Engineer: What surface of the target, large ribosomal subunit protein uL18, does this nanobody cover?

The target sequence is: MISKPDKNKLRQKRHTRVRGKISGTTETPRLNVFRSNTNIYAQVIDDVTGTTLASASSLKLTGTKTEQAAEVGKLVAEAAKAKGVEEVVFDRGGYLYHGRVAALATAAREAGLKF

The starting binder is: QVQLQESGGGLVQAGGSLRLSCAASGNTSSILATGWYRQAPGKERELVASIIIEGFTNYADSVKGRFTISRDNAKNTVYLQMNSLKPEDTAVYYCAAIDKDYIIINVHNLEAYPYWGQGTQVTVSS

Co-folded model of the target and the binder:
């Protein structure tokens, strides 16, 4: 019999997770963020079909990491809008919503994506 | 944990104004977004307005130009100023919040909100 984790910690994890009906769809694709030590990447993914509708990365960008994250957010949002995407669900992955991740999200909203 | 308490509802004549308040308590520094939803009898709960910590706001088309959402960070309170009220604005109004710990974020989807107030009735008479 495997020992169970602390009940308070399990309740906190369940409370902070949103499951089931909040995922990417064709009408409301998922804006996903991936961050390496040196770069940041974004994709807009239709989870129903498994296809990437738009993507952008910091690989060719200059400036601070925060400035690069904002530009990635702008670029991915512009590419998604060119495909007719107006609304997304933002998937922050395993990253906290601050710093480069927040800068990317802010710029994507400024470029006109709703989330 | 975040607790939300609405106030300011009531009975008002068409063309009148009300200001709803949503006071937050508990771990308020974790709040990413606050939204106002409403539910009329026999209808689904719908987004009225939302405000994100960066200051971005959204409004339902039916209230745009008449309702204003704002935030007072010192009081941990979000307001919904409702002007030019119409009988079709009659509903229970709910305050809701999303915290920064959420993996998936969309302020337009009511299922994304873990924290809800009790609701306050707004009745607009003709």
């Amino acid at each position: 019999m495997i020992s169970k984790p602390d009940k308070n910690k399990l309740r906190q994890k369940r409370h902070t997770r949103v499951r089931g009906k909040i995922s990417g769809t064709t009408e409301t694709p998922r804006l996903n963020v991936f961050r390496s030590n040196t770069n940041i990447y974004a994709q807009v993914i239709d989870d129903v079909t498994g296809t990437t509708l738009a993507s952008a990365s910091s690989l060719k960008l200059t400036g601070t990491k925060t400035e690069q994250a904002a530009e990635v957010g702008k670029l991915v949002a512009e590419a998604a809008k060119a495909k007719g995407v107006e609304e997304v669900v933002f998937d922050r992955g395993g990253y906290l919503y601050h710093g480069r991740v927040a800068a990317l999200a802010t710029a994507a909203r400024e470029a006109g994506l709703k989330f | 944990q975040v607790q939300l308490q609405e106030s300011g509802g009531g009975l008002v004549q068409a063309g009148g104004s009300l200001r709803l308040s949503c006071a937050a308590s508990g771990n308020t520094s974790s709040i990413l977004a606050t939204g106002w939803y409403r539910q009329a009898p026999g209808k689904e709960r719908e987004l009225v307005a939302s405000i994100i910590i960066e200051g971005f706001t959204n409004y339902a088309d039916s209230v745009k130009g008449r309702f204003t959402i704002s935030r007072d960070n010192a009081k941990n309170t979000v307001y919904l100023q409702m002007n030019s009220l119409k009988p079709e604005d009659t509903a229970v109004y709910y305050c809701a919040a999303i915290d920064k710990d959420y993996i998936i974020i969309n302020v337009h989807n009511l299922e994304a909100y873990p924290y809800w107030g009790q609701g306050t009735q707004v009745t607009v008479s003709s």

Analyst: Its CDR3 loop runs along the target strand from Val89 to Asp91 and the neighbouring loops, while CDR2 rests on the target helix bearing Thr106 and Arg109. Numbering is sequential along each chain and follows no antibody scheme. All structures and effects on binding here are computed predictions, not laboratory measurements.

Engineer: Binder Leu32, in CDR1, rests against target Tyr97. Is Leu32Lys likely to strengthen binding?

Analyst: No, it probably weakens it greatly, so the parent sequence, meaning the best design so far, stays. No reliable pose emerges. Lysine may be a poor substitute for a nonpolar contact with that ring.

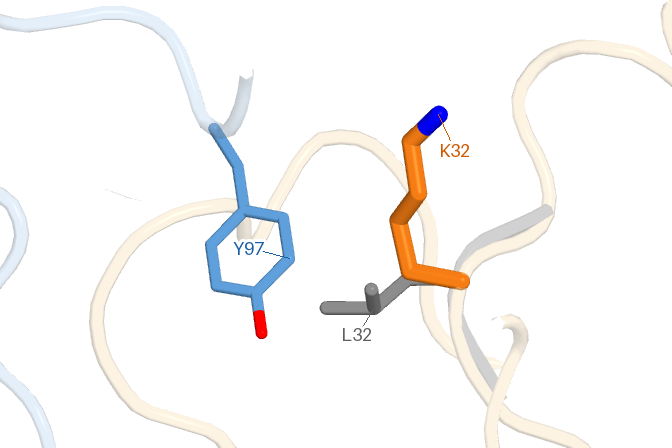
Leu32Lys laid onto the earlier pose, with the old side chain gray, the new one orange and target Tyr97 blue. The close-ups each come from a single predicted structure, whose polar contacts are dashed; the text goes by what most predictions agree on, which may be fewer bonds.

Engineer: Binder Ile52, in CDR2, touches target Arg109, and Val107, in CDR3, touches target Phe115. Should Ile52Phe with Val107Ile go into affinity maturation?

Analyst: No; the pair is predicted to undermine binding, and the binder's placement becomes uncertain. Both side chains grow, so crowding is plausible, but either edit could be responsible.

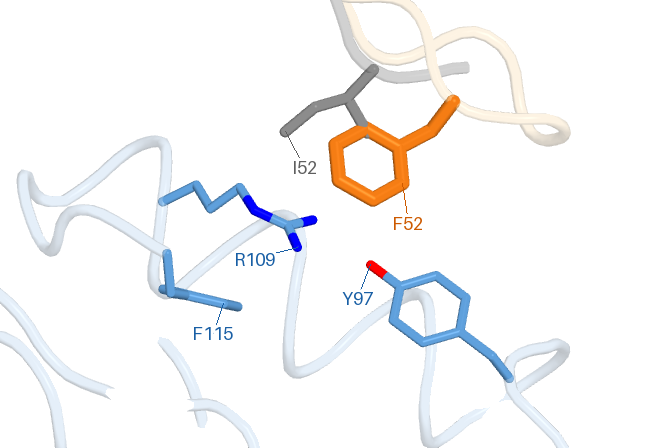
Ile52Phe with target Tyr97, Arg109 and Phe115.

Engineer: In CDR3, Lys100 grazes target Arg92 and Tyr97, while His108 lies against target Lys114 and Phe115. Does Lys100Trp with His108Asp give the target a stronger partner?

Analyst: No, a far weaker one is predicted. Without a dependable pose, the effects of added bulk and altered charge cannot be separated.

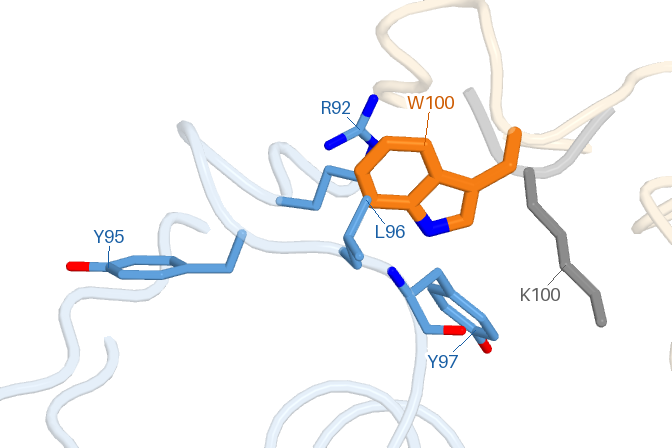
Lys100Trp laid onto the earlier pose, with target Arg92, Tyr95, Leu96 and Tyr97.

Engineer: Binder Ile103 shares a backbone hydrogen bond with target Arg92 and touches target Gly93. What consequence does Ile103Glu have?

Analyst: Predicted binding becomes stronger, and this variant becomes the parent sequence. The glutamate only brushes target Phe90, Asp91 and Arg92, so contacts don't explain the gain. Its charge might suit the nearby arginine, though the aspartate is close too.

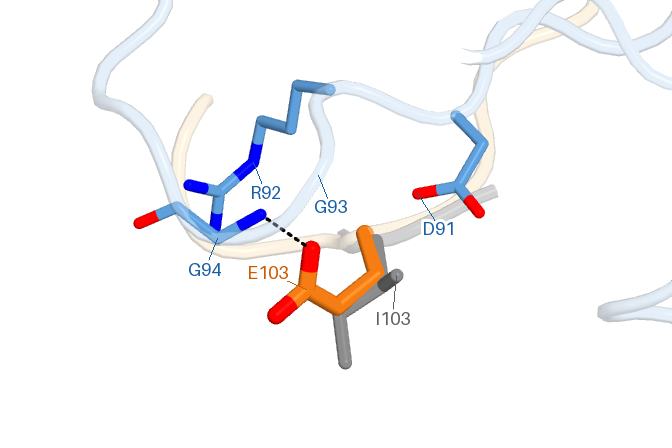
Ile103Glu with target Asp91, Arg92, Gly93 and Gly94.

Engineer: Binder Glu111, in CDR3, now has no consistent target contact. Is Glu111Ala likely to strengthen binding?

Analyst: No, it is probably neutral and is not kept. Alanine touches target Ile22, but such a small nonpolar contact apparently adds little.

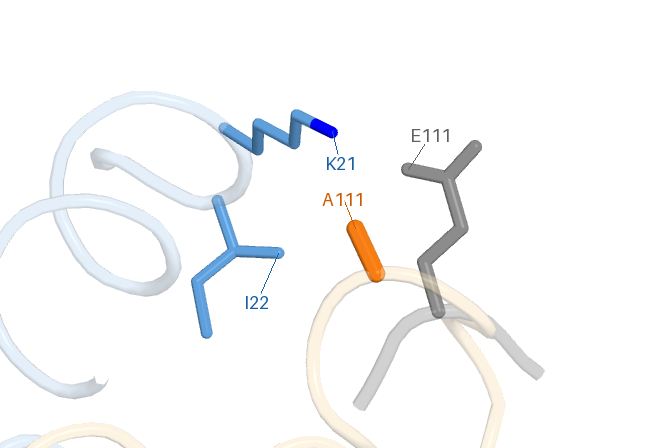
Glu111Ala with target Lys21 and Ile22.

Engineer: Binder Ile52 and Val107 still meet target Arg109 and Phe115, respectively. Should Ile52Glu with Val107Thr go forward?

Analyst: No; modelled binding suffers, and no trustworthy pose is found. Making two hydrophobic contact residues more polar may spoil their packing, although neither edit is isolated.

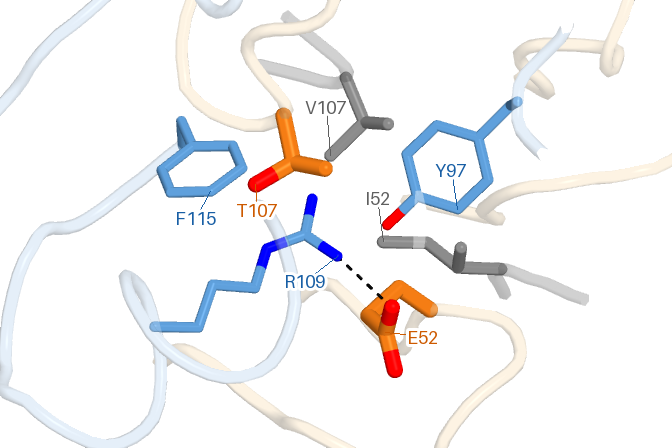
Ile52Glu and Val107Thr with target Tyr97, Arg109 and Phe115.

Engineer: Binder Tyr102, in CDR3, hydrogen-bonds through its backbone to target Arg92. Does Tyr102Arg make a stronger partner than the parent sequence?

Analyst: Yes, a stronger one is predicted, and the edit is kept. Arginine makes the same backbone bond, so the contacts leave the improvement unexplained.

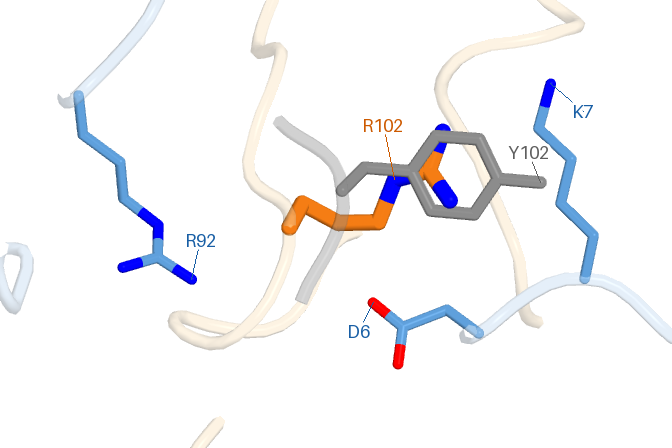
Tyr102Arg with target Asp6, Lys7 and Arg92.

Engineer: With that arginine's backbone bonded to target Arg92, what does Arg102Trp do to binding?

Analyst: Predicted binding becomes weaker, so arginine stays. The backbone bond survives again. Since arginine beats both tyrosine and tryptophan, a flexible, charged side chain may suit this position better than an aromatic ring.

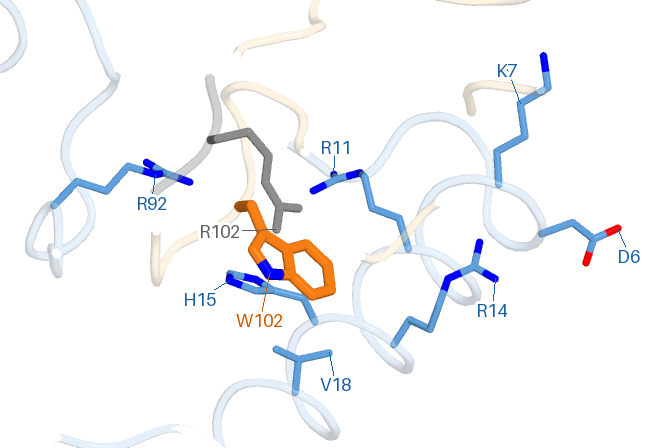
Arg102Trp with target residues including Arg11, Arg14, His15, Val18 and Arg92.

Engineer: Binder Glu111 still lacks a steady contact. Is reversing its charge with Glu111Lys likely to strengthen binding?

Analyst: No, probably neutral, so glutamate remains. Lysine finds no steady partner either. Negative, neutral and positive side chains fare alike, suggesting that charge matters little here.

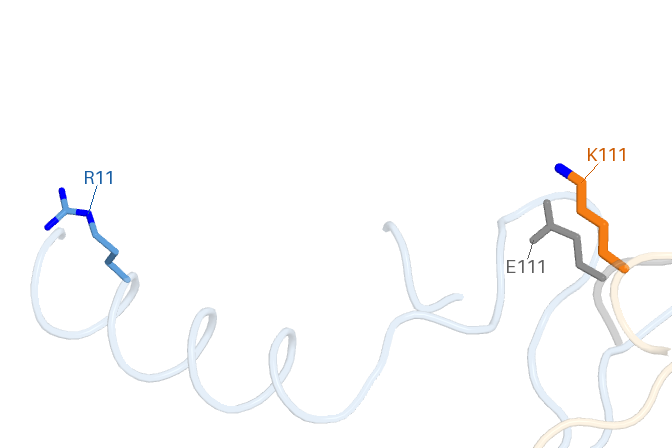
Glu111Lys with target Arg11.

Engineer: Binder Lys100 skims target Arg92 and Tyr97, and binder Ile104 sits against target Ser23, Val89 and Asp91. Should Lys100Gln with Ile104Tyr go into affinity maturation?

Analyst: Optional; predicted binding seems unaffected, and the parent sequence stands. Glutamine hydrogen-bonds to target Arg92 and the backbone of target Tyr97, while tyrosine reaches target Val18, Ile22, Arg30, Val89 and Asp91. Among other changes, binder Asp101 loses its backbone bond to target Arg92, so gains and losses may cancel.

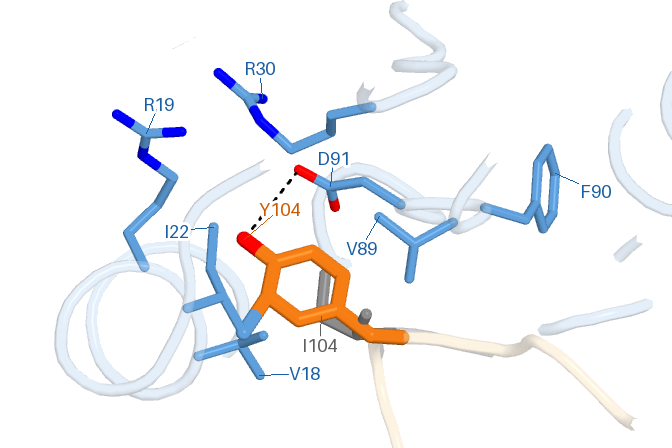
Ile104Tyr with target residues including Val18, Ile22, Arg30, Val89 and Asp91.

Engineer: Binder Phe56, in CDR2, covers target Thr106, Arg109 and Glu110. Does Phe56Tyr give the target a stronger partner?

Analyst: No, an equivalent one is predicted, and the parent sequence is unchanged. Tyrosine touches target Arg109 and Glu110 and hydrogen-bonds to that arginine's backbone, while contacts elsewhere come and go. The new bond may only repay the cost of taking the hydroxyl out of water.

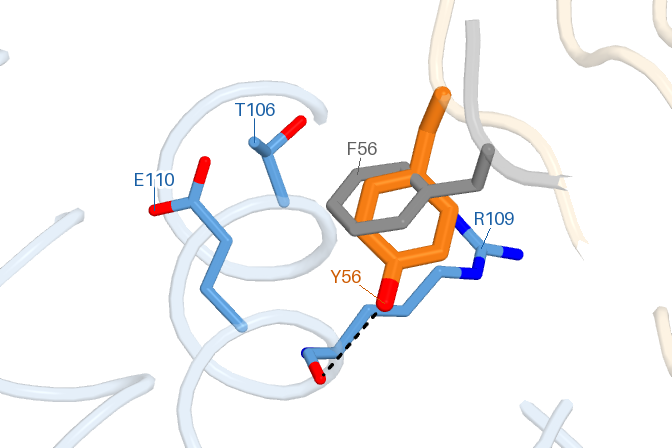
Phe56Tyr with target Thr106, Arg109 and Glu110.

Engineer: Binder His108 now contacts target Glu87 and Lys114. What consequence does His108Tyr have?

Analyst: Computed binding becomes stronger, and the edit joins the parent sequence. Tyrosine keeps both contacts and adds target Phe115. A larger ring can reach further, though that doesn't establish the extra contact as the cause.

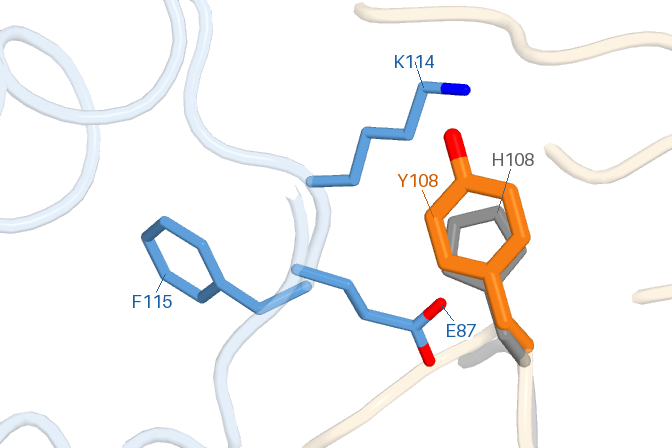
His108Tyr with target Glu87, Lys114 and Phe115.

Engineer: Binder Glu54, in CDR2, hydrogen-bonds to target Tyr97 and forms a salt bridge with target Arg109. Binder Ala112, in CDR3, has no stable contact. Is Glu54Asp with Ala112Tyr likely to strengthen binding?

Analyst: Yes, likely, and both are carried forward. The shorter aspartate instead touches and hydrogen-bonds to target Thr106, while tyrosine settles against target Val89. Either could outweigh the lost contacts, which include binder Phe56 with target Thr106 and binder Tyr108 with target Glu87.

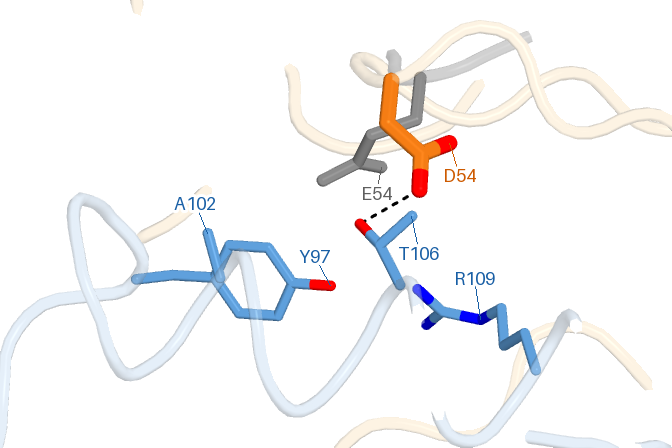
Glu54Asp with target Tyr97, Ala102, Thr106 and Arg109.

Engineer: Binder Ile52 still leans on target Arg109. Should Ile52Asp go forward on its own?

Analyst: No; it is predicted to undermine binding severely, even though aspartate forms a salt bridge with that arginine. The charge pair probably cannot repay the lost packing and the cost of shedding water. The variants containing phenylalanine or glutamate here also fit a preference for a medium-sized aliphatic residue.

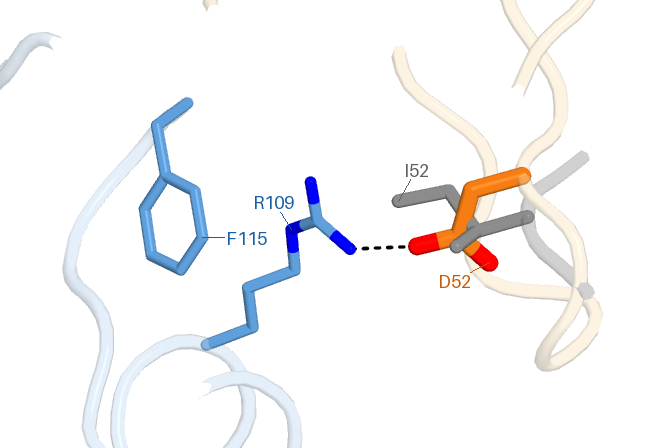
Ile52Asp with target Arg109 and Phe115.

Engineer: Binder Asp54 bonds to target Thr106. Binder Ile105 pairs backbones with target Phe90 and nestles against target Phe90 and Tyr97. Does Asp54Leu with Ile105Tyr make a stronger partner?

Analyst: No, a much weaker one is expected. Leucine loses the hydrogen bond and scarcely reaches target Tyr97 and Ala102. Tyrosine keeps the target Phe90 contacts but trades target Tyr97 for a hydrogen bond to target Arg109. Lost polarity at one position or extra bulk at the other could be to blame.

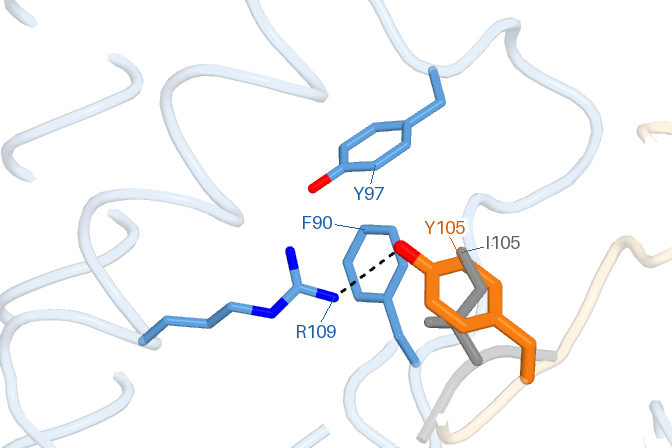
Ile105Tyr with target Phe90, Tyr97 and Arg109.

Engineer: Binder Phe56 now touches just target Arg109 and Glu110. What does Phe56Tyr do in this parent sequence?

Analyst: Predicted binding is essentially unchanged, so the variant is set aside. The pose shifts, with tyrosine against target Thr106 and Arg109. New packing by binder Ile52 and Ile105 may balance the loss of binder Asp101's backbone bond.

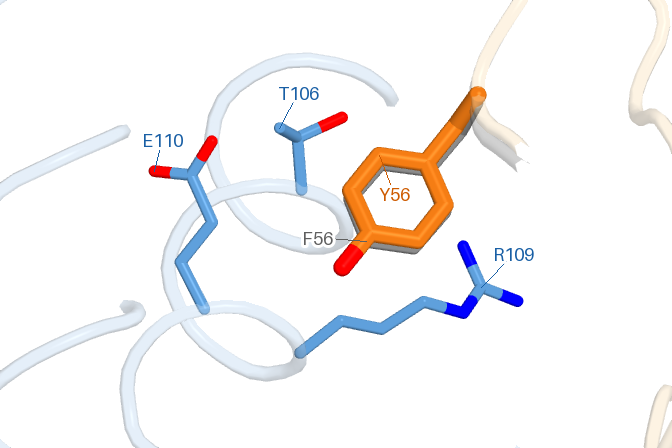
Phe56Tyr with target Thr106, Arg109 and Glu110, the old binder laid onto the new pose.

Engineer: Binder Tyr108 rests on target Lys114 and Phe115. Is Tyr108Glu likely to strengthen binding?

Analyst: No, probably neutral, and tyrosine stays. Glutamate touches only target Lys114, whose opposite charge may compensate for the lost packing. An aromatic ring therefore seems inessential here.

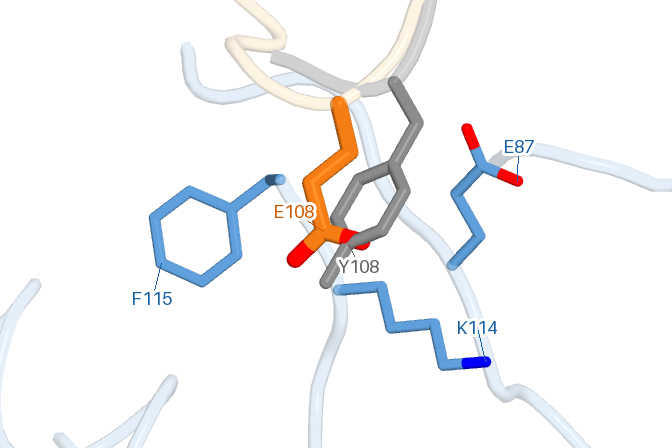
Tyr108Glu with target Glu87, Lys114 and Phe115.

Engineer: Binder Phe56 meets target Arg109 and Glu110, while binder Pro114, in CDR3, has no lasting contact. Should Phe56Tyr with Pro114Asp go into affinity maturation?

Analyst: Yes; the pair is predicted to boost binding and is kept. Tyrosine meets target Thr106 and Arg109, and the new aspartate makes no steady contact. The pose shifts, bringing binder Ile52, Ile53 and Asp54 onto target Tyr97. Binder Ile52 leaves target Arg109, and binder Asp54 and Asp101 lose their hydrogen bonds.

Phe56Tyr alone is neutral in the same parent sequence, which points to Pro114Asp, by itself or together with the tyrosine. Replacing a rigid proline may let the loop settle differently.

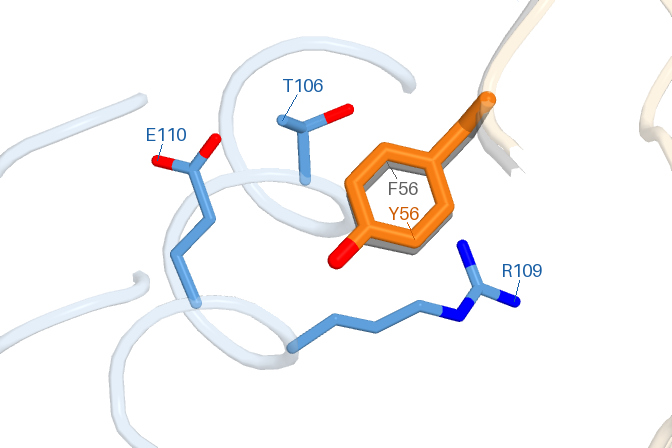
Phe56Tyr with target Thr106, Arg109 and Glu110, the old binder overlaid on the new pose.

Engineer: Which design is best overall?

Analyst: That variant, which has a confidently modelled interface and is predicted to bind far better than the start. It carries Glu54Asp, Phe56Tyr, Tyr102Arg, Ile103Glu, His108Tyr, Ala112Tyr and Pro114Asp.

Its sequence is: QVQLQESGGGLVQAGGSLRLSCAASGNTSSILATGWYRQAPGKERELVASIIIDGYTNYADSVKGRFTISRDNAKNTVYLQMNSLKPEDTAVYYCAAIDKDREIINVYNLEYYDYWGQGTQVTVSS

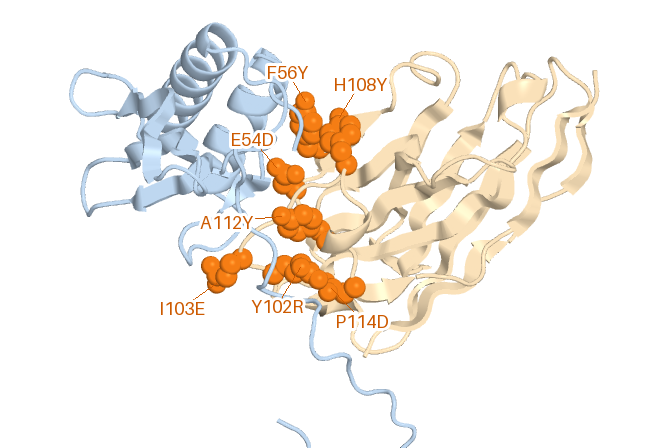
The whole final complex, with the target pale blue, the binder pale orange and side chains that differ from the start as orange spheres.

Engineer: What does this target want from a binder?

Analyst: The predictions favor a CDR3 that pairs with the target's backbone, binder Glu103 with target Arg92 and binder Ile105 with target Phe90. Around that pairing, binder Ile104 and Tyr112 cover target Val89, binder Asn106 bonds to target Glu87 and Val88, and binder Val107 and Tyr108 cover target Phe115. Binder Leu32, Ile52, Ile53 and Asp54 gather on target Tyr97, while binder Tyr56 lies on the helix.

On the binder, they favor aliphatic side chains at 32 and 52, arginine over aromatics at 102, glutamate at 103 despite nearby target Asp91, and tyrosine or glutamate at 108. Phenylalanine or tyrosine serves at 56, and 111 tolerates either charge. Aspartate at 54 with tyrosine at 112 is supported only as a pair, and aspartate at 114 only alongside tyrosine at 56.

They argue against lysine at 32 and an acid at 52, even with a salt bridge on offer. Keeping binder Ile105 and Val107 and avoiding tryptophan at 100 also looks prudent, though that evidence comes only from paired edits.